# Designing a minibinder for a RICIN domain-containing protein

The target is a RICIN domain-containing protein from Streptosporangiaceae.

Target sequence: MTHAFRRRAAAAALALVAAFSTQVLAEATTAGASSVGAARLAEAPGERRNIILWNIRSRRCVNGPGTDGGNVLLLRCNSGWGHDRWDLVKVKDGAGNDVPHQYVVVNTATKACLEIGGWSTADGATAMTYGCHQGTNQKWHLVARNDGYYEFWNVATKKCLDARFVEEWTDIYQWRCHQGGEQLWWIGV

Starting binder: MENIDFEKMSAEEIIATISALLDSGHPDIEAYQDAGLDVLKEKGVTFDEYYNIVILPRKLARR

Computed backbone of the complex, before any changes:
Amino acid sequence: MTHAFRRRAAAAALALVAAFSTQVLAEATTAGASSVGAARLAEAPGERRNIILWNIRSRRCVNGPGTDGGNVLLLRCNSGWGHDRWDLVKVKDGAGNDVPHQYVVVNTATKACLEIGGWSTADGATAMTYGCHQGTNQKWHLVARNDGYYEFWNVATKKCLDARFVEEWTDIYQWRCHQGGEQLWWIGV
Amino acid sequence: MENIDFEKMSAEEIIATISALLDSGHPDIEAYQDAGLDVLKEKGVTFDEYYNIVILPRKLARR
């Protein structure tokens, strides 16, 4: 019993060509992604009190020591000491109006402010806490993403809060903003 | 060292033990530190005390 039908096997080569055509479309999508900076942003949060700042990549929280100029650190969340708790306080302009998307980030336990020390613009400059003082190095532009995470852009340096390393007690840095998991933060309780 | 029971130690003994593990570069230091920190907190050691005694000096020494 033979039921061999005439078959054409040309479709496999065309599928491979289609895959390459998809890669060309992906490159055009990448070029379109370069223009995504005009994409609509989610709304900024209101003022928040006693929140944690959780990094998506490391799954750890920002902790701030009480010593002025002490580096902020990655540590497990909710350790019970309360140094992982922060208040987001809106920045006001000279007329007393909220500056859109801008916050001072105040450690709830110590009342010190998250900053980039010395207005350093370097990638790899450490983030620290210091007495709150209205300097632009203590002001953060929060970019609310549609996926529910935030980017923290320093107003003075235009760089992002970055959990470069994942170990507990490691320093937290600023880095050029690139939207990688090191720079994505969940605001929660 | 592997059979450390932090619950039976004073705060000073826990700090000395964690410090020795840090200085030796022990591969499991994170687990030992976490366990010791929980006991230190129960014994009334503050975040700033631990940071200033254990963490900050080692960060400065790297300089």
């Amino acid at each position: 019993m033979t039921h061999a039908f005439r078959r054409r096997a040309a479709a496999a080569a065309l599928a491979l060509v289609a895959a390459f055509s998809t890669q060309v479309l992906a490159e055009a999508t990448t070029a379109g992604a370069s223009s995504v900076g005009a994409a609509r942003l989610a709304e900024a949060p209101g003022e928040r009190r006693n929140i944690i700042l959780w990094n998506i990549r490391s799954r750890r929280c920002v902790n701030g020591p009480g010593t002025d100029g002490g580096n902020v650190l990655l540590l497990r969340c909710n350790s019970g000491w309360g140094h992982d708790r922060w208040d987001l306080v809106k920045v006001k302009d000279g007329a007393g109006n909220d500056v859109p998307h801008q916050y001072v980030v105040v450690n709830t336990a110590t009342k010190a402010c998250l900053e980039i020390g010395g207005w350093s613009t370097a990638d790899g400059a450490t983030a620290m806490t210091y007495g709150c003082h209205q300097g632009t190095n203590q002001k953060w532009h929060l970019v609310a993403r549609n996926d529910g995470y935030y980017e923290f852009w320093n107003v003075a340096t235009k760089k992002c809060l970055d959990a470069r390393f994942v170990e507990e007690w490691t320093d937290i840095y600023q880095w050029r903003c690139h939207q990688g998991g090191e720079q994505l933060w969940w605001i929660g309780v | 060292m592997e059979n450390i029971d932090f619950e039976k130690m004073s705060a000073e003994e826990i700090i000395a033990t964690i410090s020795a593990l840090l200085d030796s570069g022990h591969p499991d230091i994170e687990a030992y530190q976490d366990a010791g920190l929980d006991v230190l907190k129960e014994k009334g050691v503050t975040f700033d005390e631990y940071y200033n005694i254990v963490i900050l000096p080692r960060k400065l020494a790297r300089r």

All structures and binding changes here are a model's predictions for each mutant, not measurements.

## Binder helix 3 and the target's loops

The first mutant carries F47Y in binder helix 3, where the phenylalanine nestles among target N63, P65, W81, H83 and W169. It ranks about the same as the starting design, which remains the baseline. The tyrosine keeps those neighbours and adds target G64, so the site seems to accommodate a hydroxyl without rewarding it.

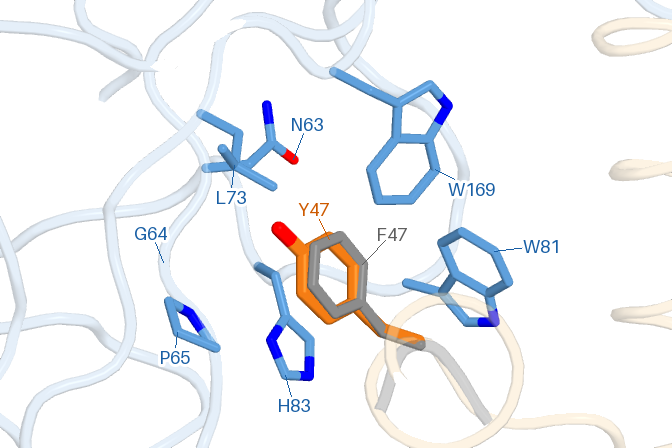
F47Y near target P65, W81, H83 and W169, with the old side chain gray, the new one orange and target residues blue. Only one of the repeated predictions is pictured each time, with dashes for its possible hydrogen bonds; the text follows the consensus of the predictions, so the two can differ.

Next, E30L is paired with Y51H. Binder E30 forms a salt bridge with target R60 and a hydrogen bond to the backbone of target E168, while binder Y51 rests against target P65 and L73. The pair is predicted to bind worse. The mutant cannot be placed reliably on the target, and either the lost charge or the smaller ring could be responsible.

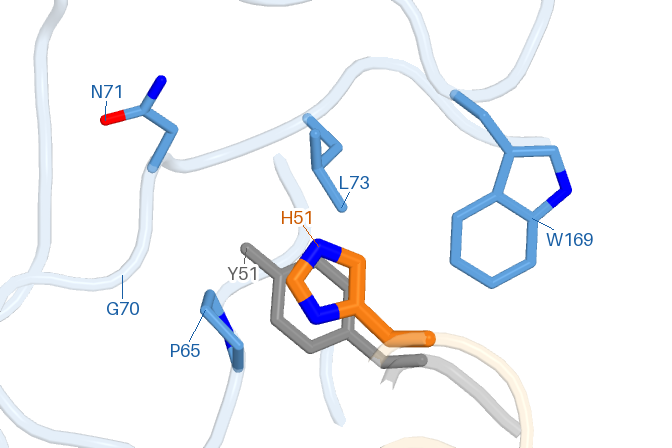
Y51H with target P65, L73 and W169.

K59M replaces a helix 3 lysine that pairs with target D171 and donates a hydrogen bond to the backbone of target W169. The calculation disfavors it. The new arrangement is uncertain, but methionine can make neither interaction, which probably explains the cost.

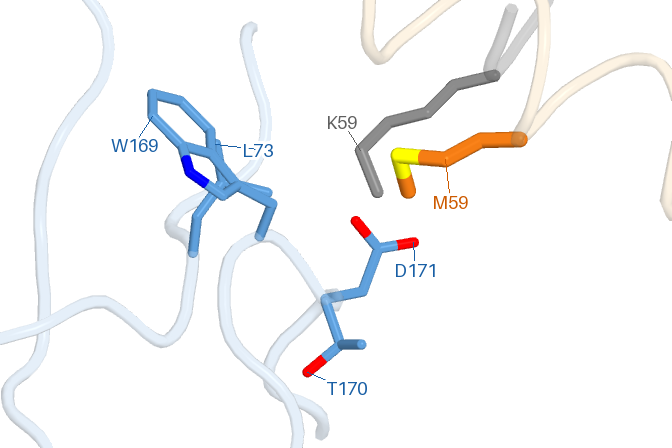
K59M beside target W169 and D171.

One turn earlier, I55T changes an isoleucine lying against target W169. This mutant ranks worse. Threonine still touches W169 and also reaches target L73, so the contacts alone do not explain the result. A smaller, more polar side chain may cover the indole ring less well.

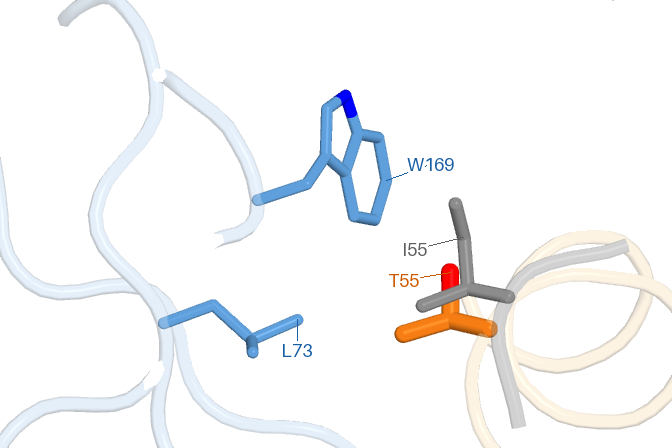
I55T with target L73 and W169.

## Around target R76, W81 and W169

In binder helix 2, L37E puts an acid in place of a leucine that contacts target W81 and W169. The mutant is predicted to bind better and becomes the baseline. The glutamate stays against both tryptophans while adding a salt bridge to target R76 and a hydrogen bond to W169. Its methylene groups apparently preserve the packing, and its carboxylate seems to gain enough to offset the nearby negative charge of target E168.

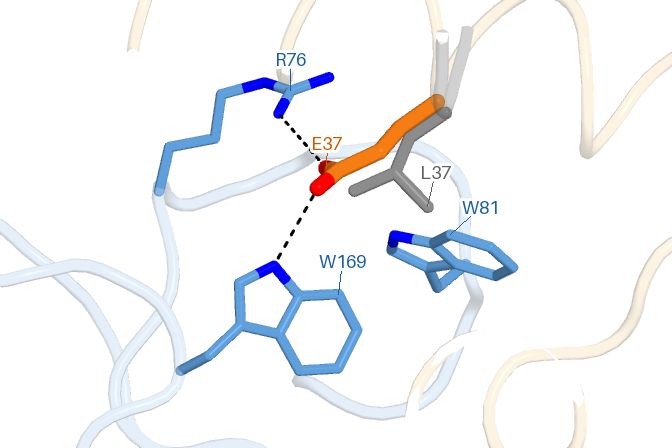
L37E among target R76, W81 and W169.

E30L now comes with D48N. Binder E30 pairs with target R60, and binder D48 hydrogen-bonds to the backbone of target G66. A weaker binder is expected. Asparagine preserves the backbone bond, whereas leucine finds no stable partner. The missing salt bridge is a plausible cause, although the two swaps are not separated.

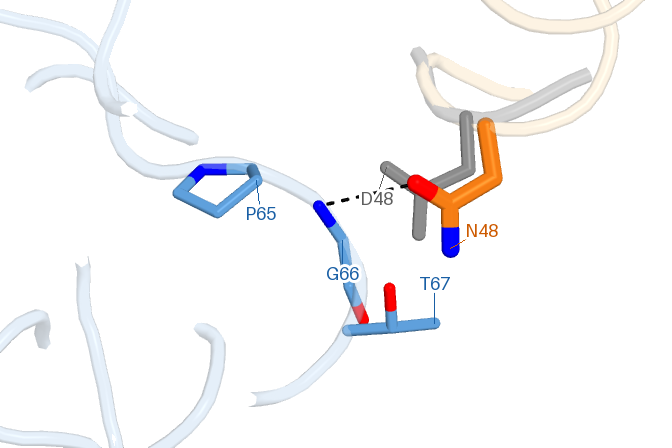
D48N beside target P65, G66 and T67.

Another mutant combines E30Q, at that same partner of target R60, with T46M, at a binder loop residue that only grazes target W81. It ranks far worse. No dependable model of the complex emerges. Glutamine cannot form the salt bridge, but the methionine might also disturb the loop between the binder's helices.

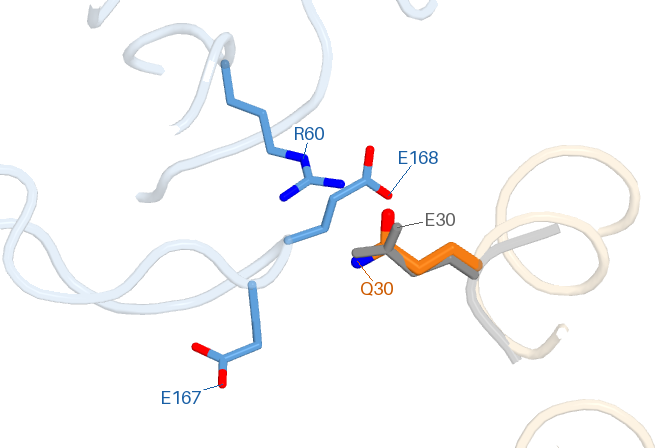
E30Q with target R60 and E168.

I55L exchanges the isoleucine on target W169 for its isomer. The swap is predicted to be very damaging. Leucine still meets W169, but the binder shifts and its D38 loses a salt bridge to target R76. Side-chain shape here may therefore influence how the whole binder sits.

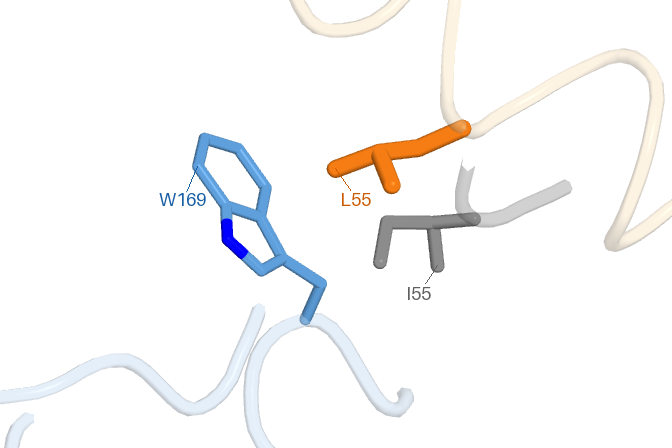
I55L against target W169.

K41L is tried together with F47Y. Binder K41 touches target G80 and W81 and bonds to the backbone of target S79, but lies near the like charge of target R76. Binder F47 occupies the site lined by target W81, H83 and W169. The calculation favors this mutant, and both swaps join L37E in the baseline.

Leucine retains the G80 and W81 contacts, tyrosine reaches target G64, and binder V45 regains a backbone hydrogen bond to W81 that disappeared with L37E. Since F47Y alone made little difference earlier, relief of the repulsion with R76 is a likely reason, though the swaps may act together.

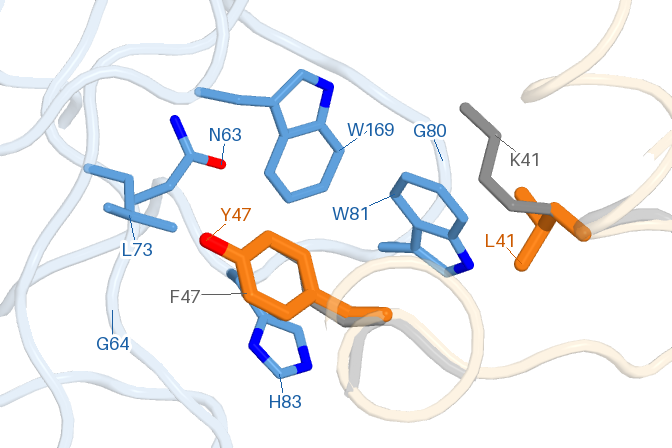
F47Y and K41L with target G64, G80, W81, H83 and W169.

## The acidic face of binder helix 2

D34E lengthens an aspartate that forms a salt bridge with target R76, close to target E168. Predicted binding is essentially unchanged, and the baseline keeps D34. The glutamate touches R76 without the salt bridge, a loss perhaps cushioned because binder E37 and D38 also pair with that arginine.

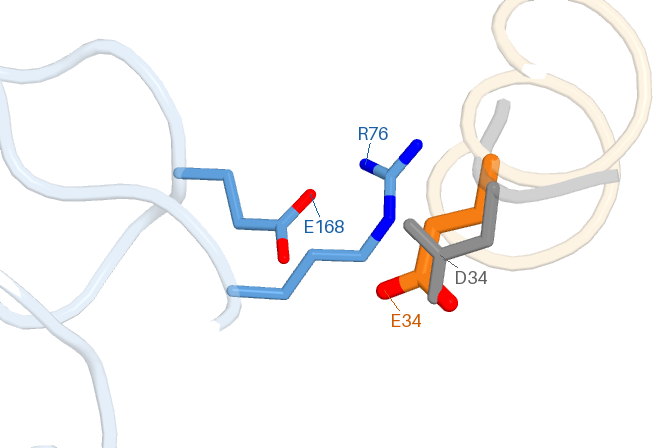
D34E with target R76 and E168.

E37F places an aromatic ring where the glutamate engages target R76, W81 and W169. This is expected to be a much weaker binder. Phenylalanine contacts both tryptophans and target L75, but gives up the salt bridge and the hydrogen bond. As the comparison with leucine also suggests, hydrophobic contact seems a poor substitute for those polar interactions.

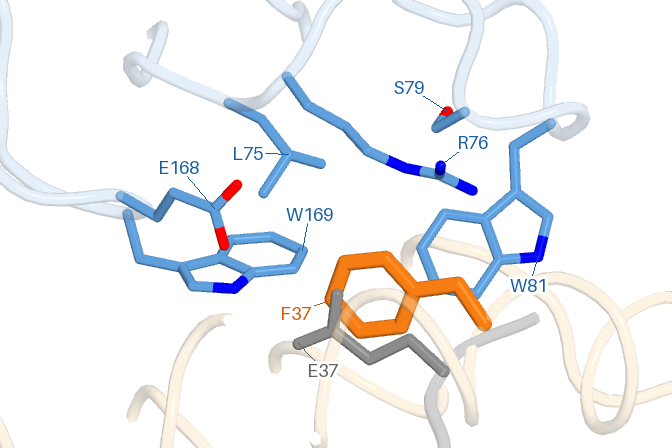
E37F among target L75, R76, W81 and W169.

## Target W169 and its surroundings

Y51D and I55E together introduce two acids into binder helix 3. Both original residues lean on target W169, and the tyrosine also meets target L73. The mutant is strongly disfavored by the calculation. Its position on the target is unresolved, but carboxylates are costly to strip of water and probably suit this nonpolar patch poorly.

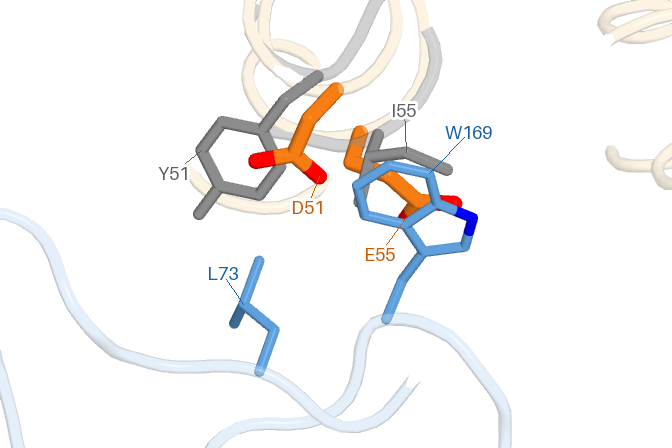
Y51D and I55E with target L73 and W169.

I55L returns on the current baseline, accompanied by N3L. Binder I55 sits on target W169, while N3, in a binder loop, merely brushes target T2. The combination ranks worse. The leucine at position 3 has no lasting contact, and the one at 55 stays on W169. The direction matches I55L alone, although the contacts offer no clear explanation.

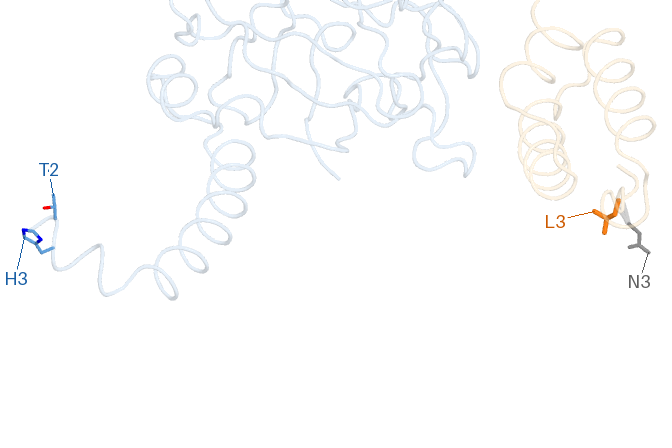
N3L near target T2 and H3.

E30Q and K59Q neutralize the binder's partners for target R60 and D171, respectively. Binding is predicted to be worse. Binder Q30 hydrogen-bonds to R60 and Q59 keeps the bond to the backbone of target W169, yet both salt bridges are gone. This suggests that charge matters beyond hydrogen bonding at one or both positions.

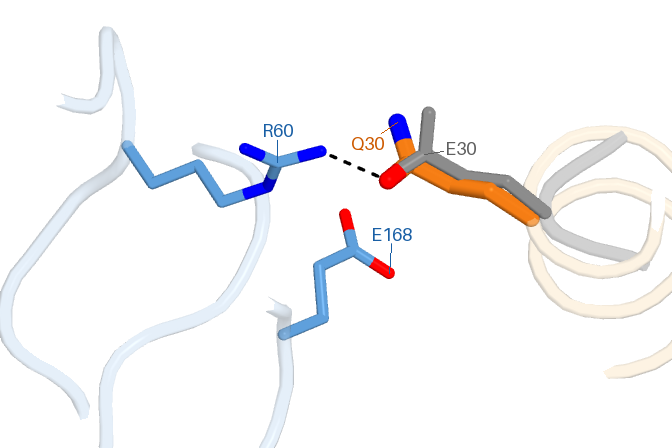
E30Q beside target R60 and E168.

Y50K replaces a helix 3 tyrosine that lies against target W81 and W169. The mutant ranks far below the baseline. Its contacts cannot be assigned with confidence. Lysine presumably lacks the broad, flat surface that lets a ring cover the two tryptophans.

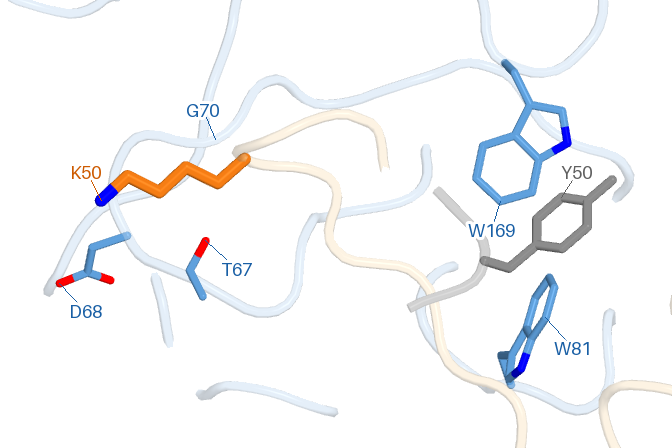
Y50K with target W81 and W169.

With I55Y, the isoleucine on target W169 gives way to an aromatic residue. The mutant is predicted to bind far better, and the swap enters the baseline. Tyrosine keeps the W169 contact as the binder shifts, bringing its Y47 against target P65 and L73, while its K59 loses the backbone hydrogen bond. A broad ring may match the indole better than isoleucine, leucine or threonine does, and the altered seating may contribute too.

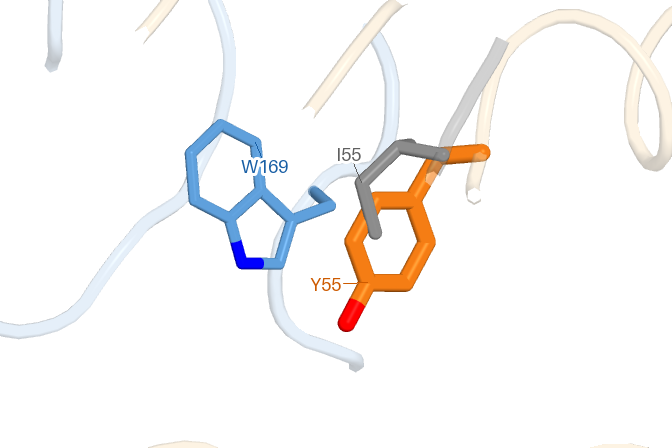
I55Y against target W169.

D48E is then combined with Y50F. Binder D48 bonds to the backbone of target G66, and binder Y50 contacts target W81 and W169. The pair is predicted to be highly damaging. Glutamate keeps its bond and adds one to target T67, phenylalanine still touches both tryptophans, and W81 trades its hydrogen bond with binder V45 for one with binder E37. These modest changes do not readily explain so large a drop, and neither swap can be singled out.

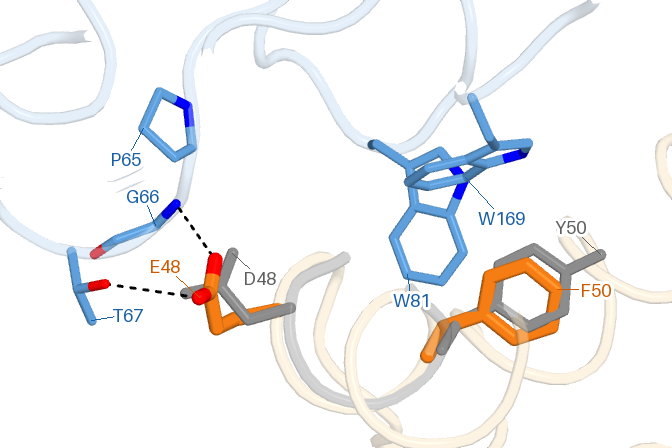
D48E and Y50F with target G66, T67, W81 and W169.

E37T shortens and neutralizes the binder side chain that links target R76 with W81 and W169. A much weaker binder is expected, so E37 stays. The modelled complex is too uncertain to read, but threonine probably lacks both the reach and the charge to do the glutamate's job.

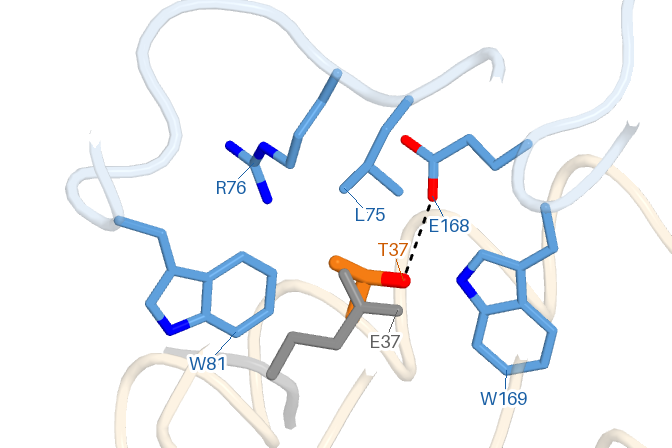
E37T with target R76, W81 and W169.

## The interface as a whole

The best design carries L37E, K41L, F47Y and I55Y. It ranks far better than the start, and its interface is predicted with confidence.

Final binder: MENIDFEKMSAEEIIATISALLDSGHPDIEAYQDAGEDVLLEKGVTYDEYYNIVYLPRKLARR

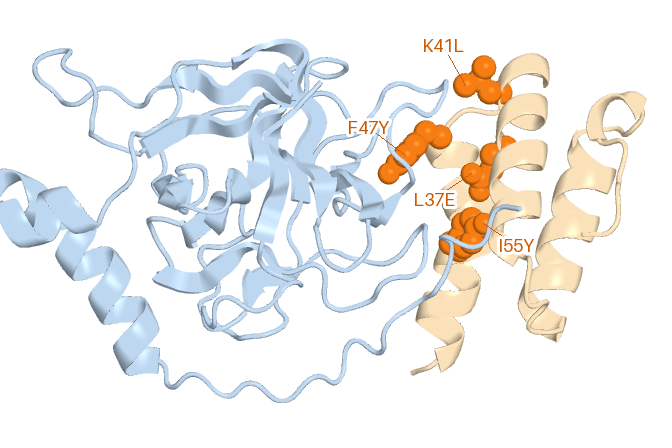
The final complex, with the target pale blue, the binder pale orange and the side chains that differ from the start as orange spheres.

The predictions favor a binder that surrounds target W81 and W169 with aromatic rings, here tyrosines at binder positions 47, 50, 51 and 55. Position 47 accepts phenylalanine or tyrosine, while tyrosine clearly leads the residues tried at 55. Position 37 does best as glutamate, which touches both tryptophans while pairing with target R76. Acids at binder positions 34 and 38 also face that arginine, and an uncharged leucine appears to suit nearby position 41. At the edges, the predictions support keeping binder E30 opposite target R60, binder K59 opposite target D171, and binder D48 on the backbone of target G66.

The calculation argues against removing the charges at binder positions 30, 37 and 59, or placing charges at 50, 51 and 55, though some of that evidence comes from paired swaps. Conservative changes also deserve caution, since both I55L and the combination of D48E with Y50F are predicted to weaken binding.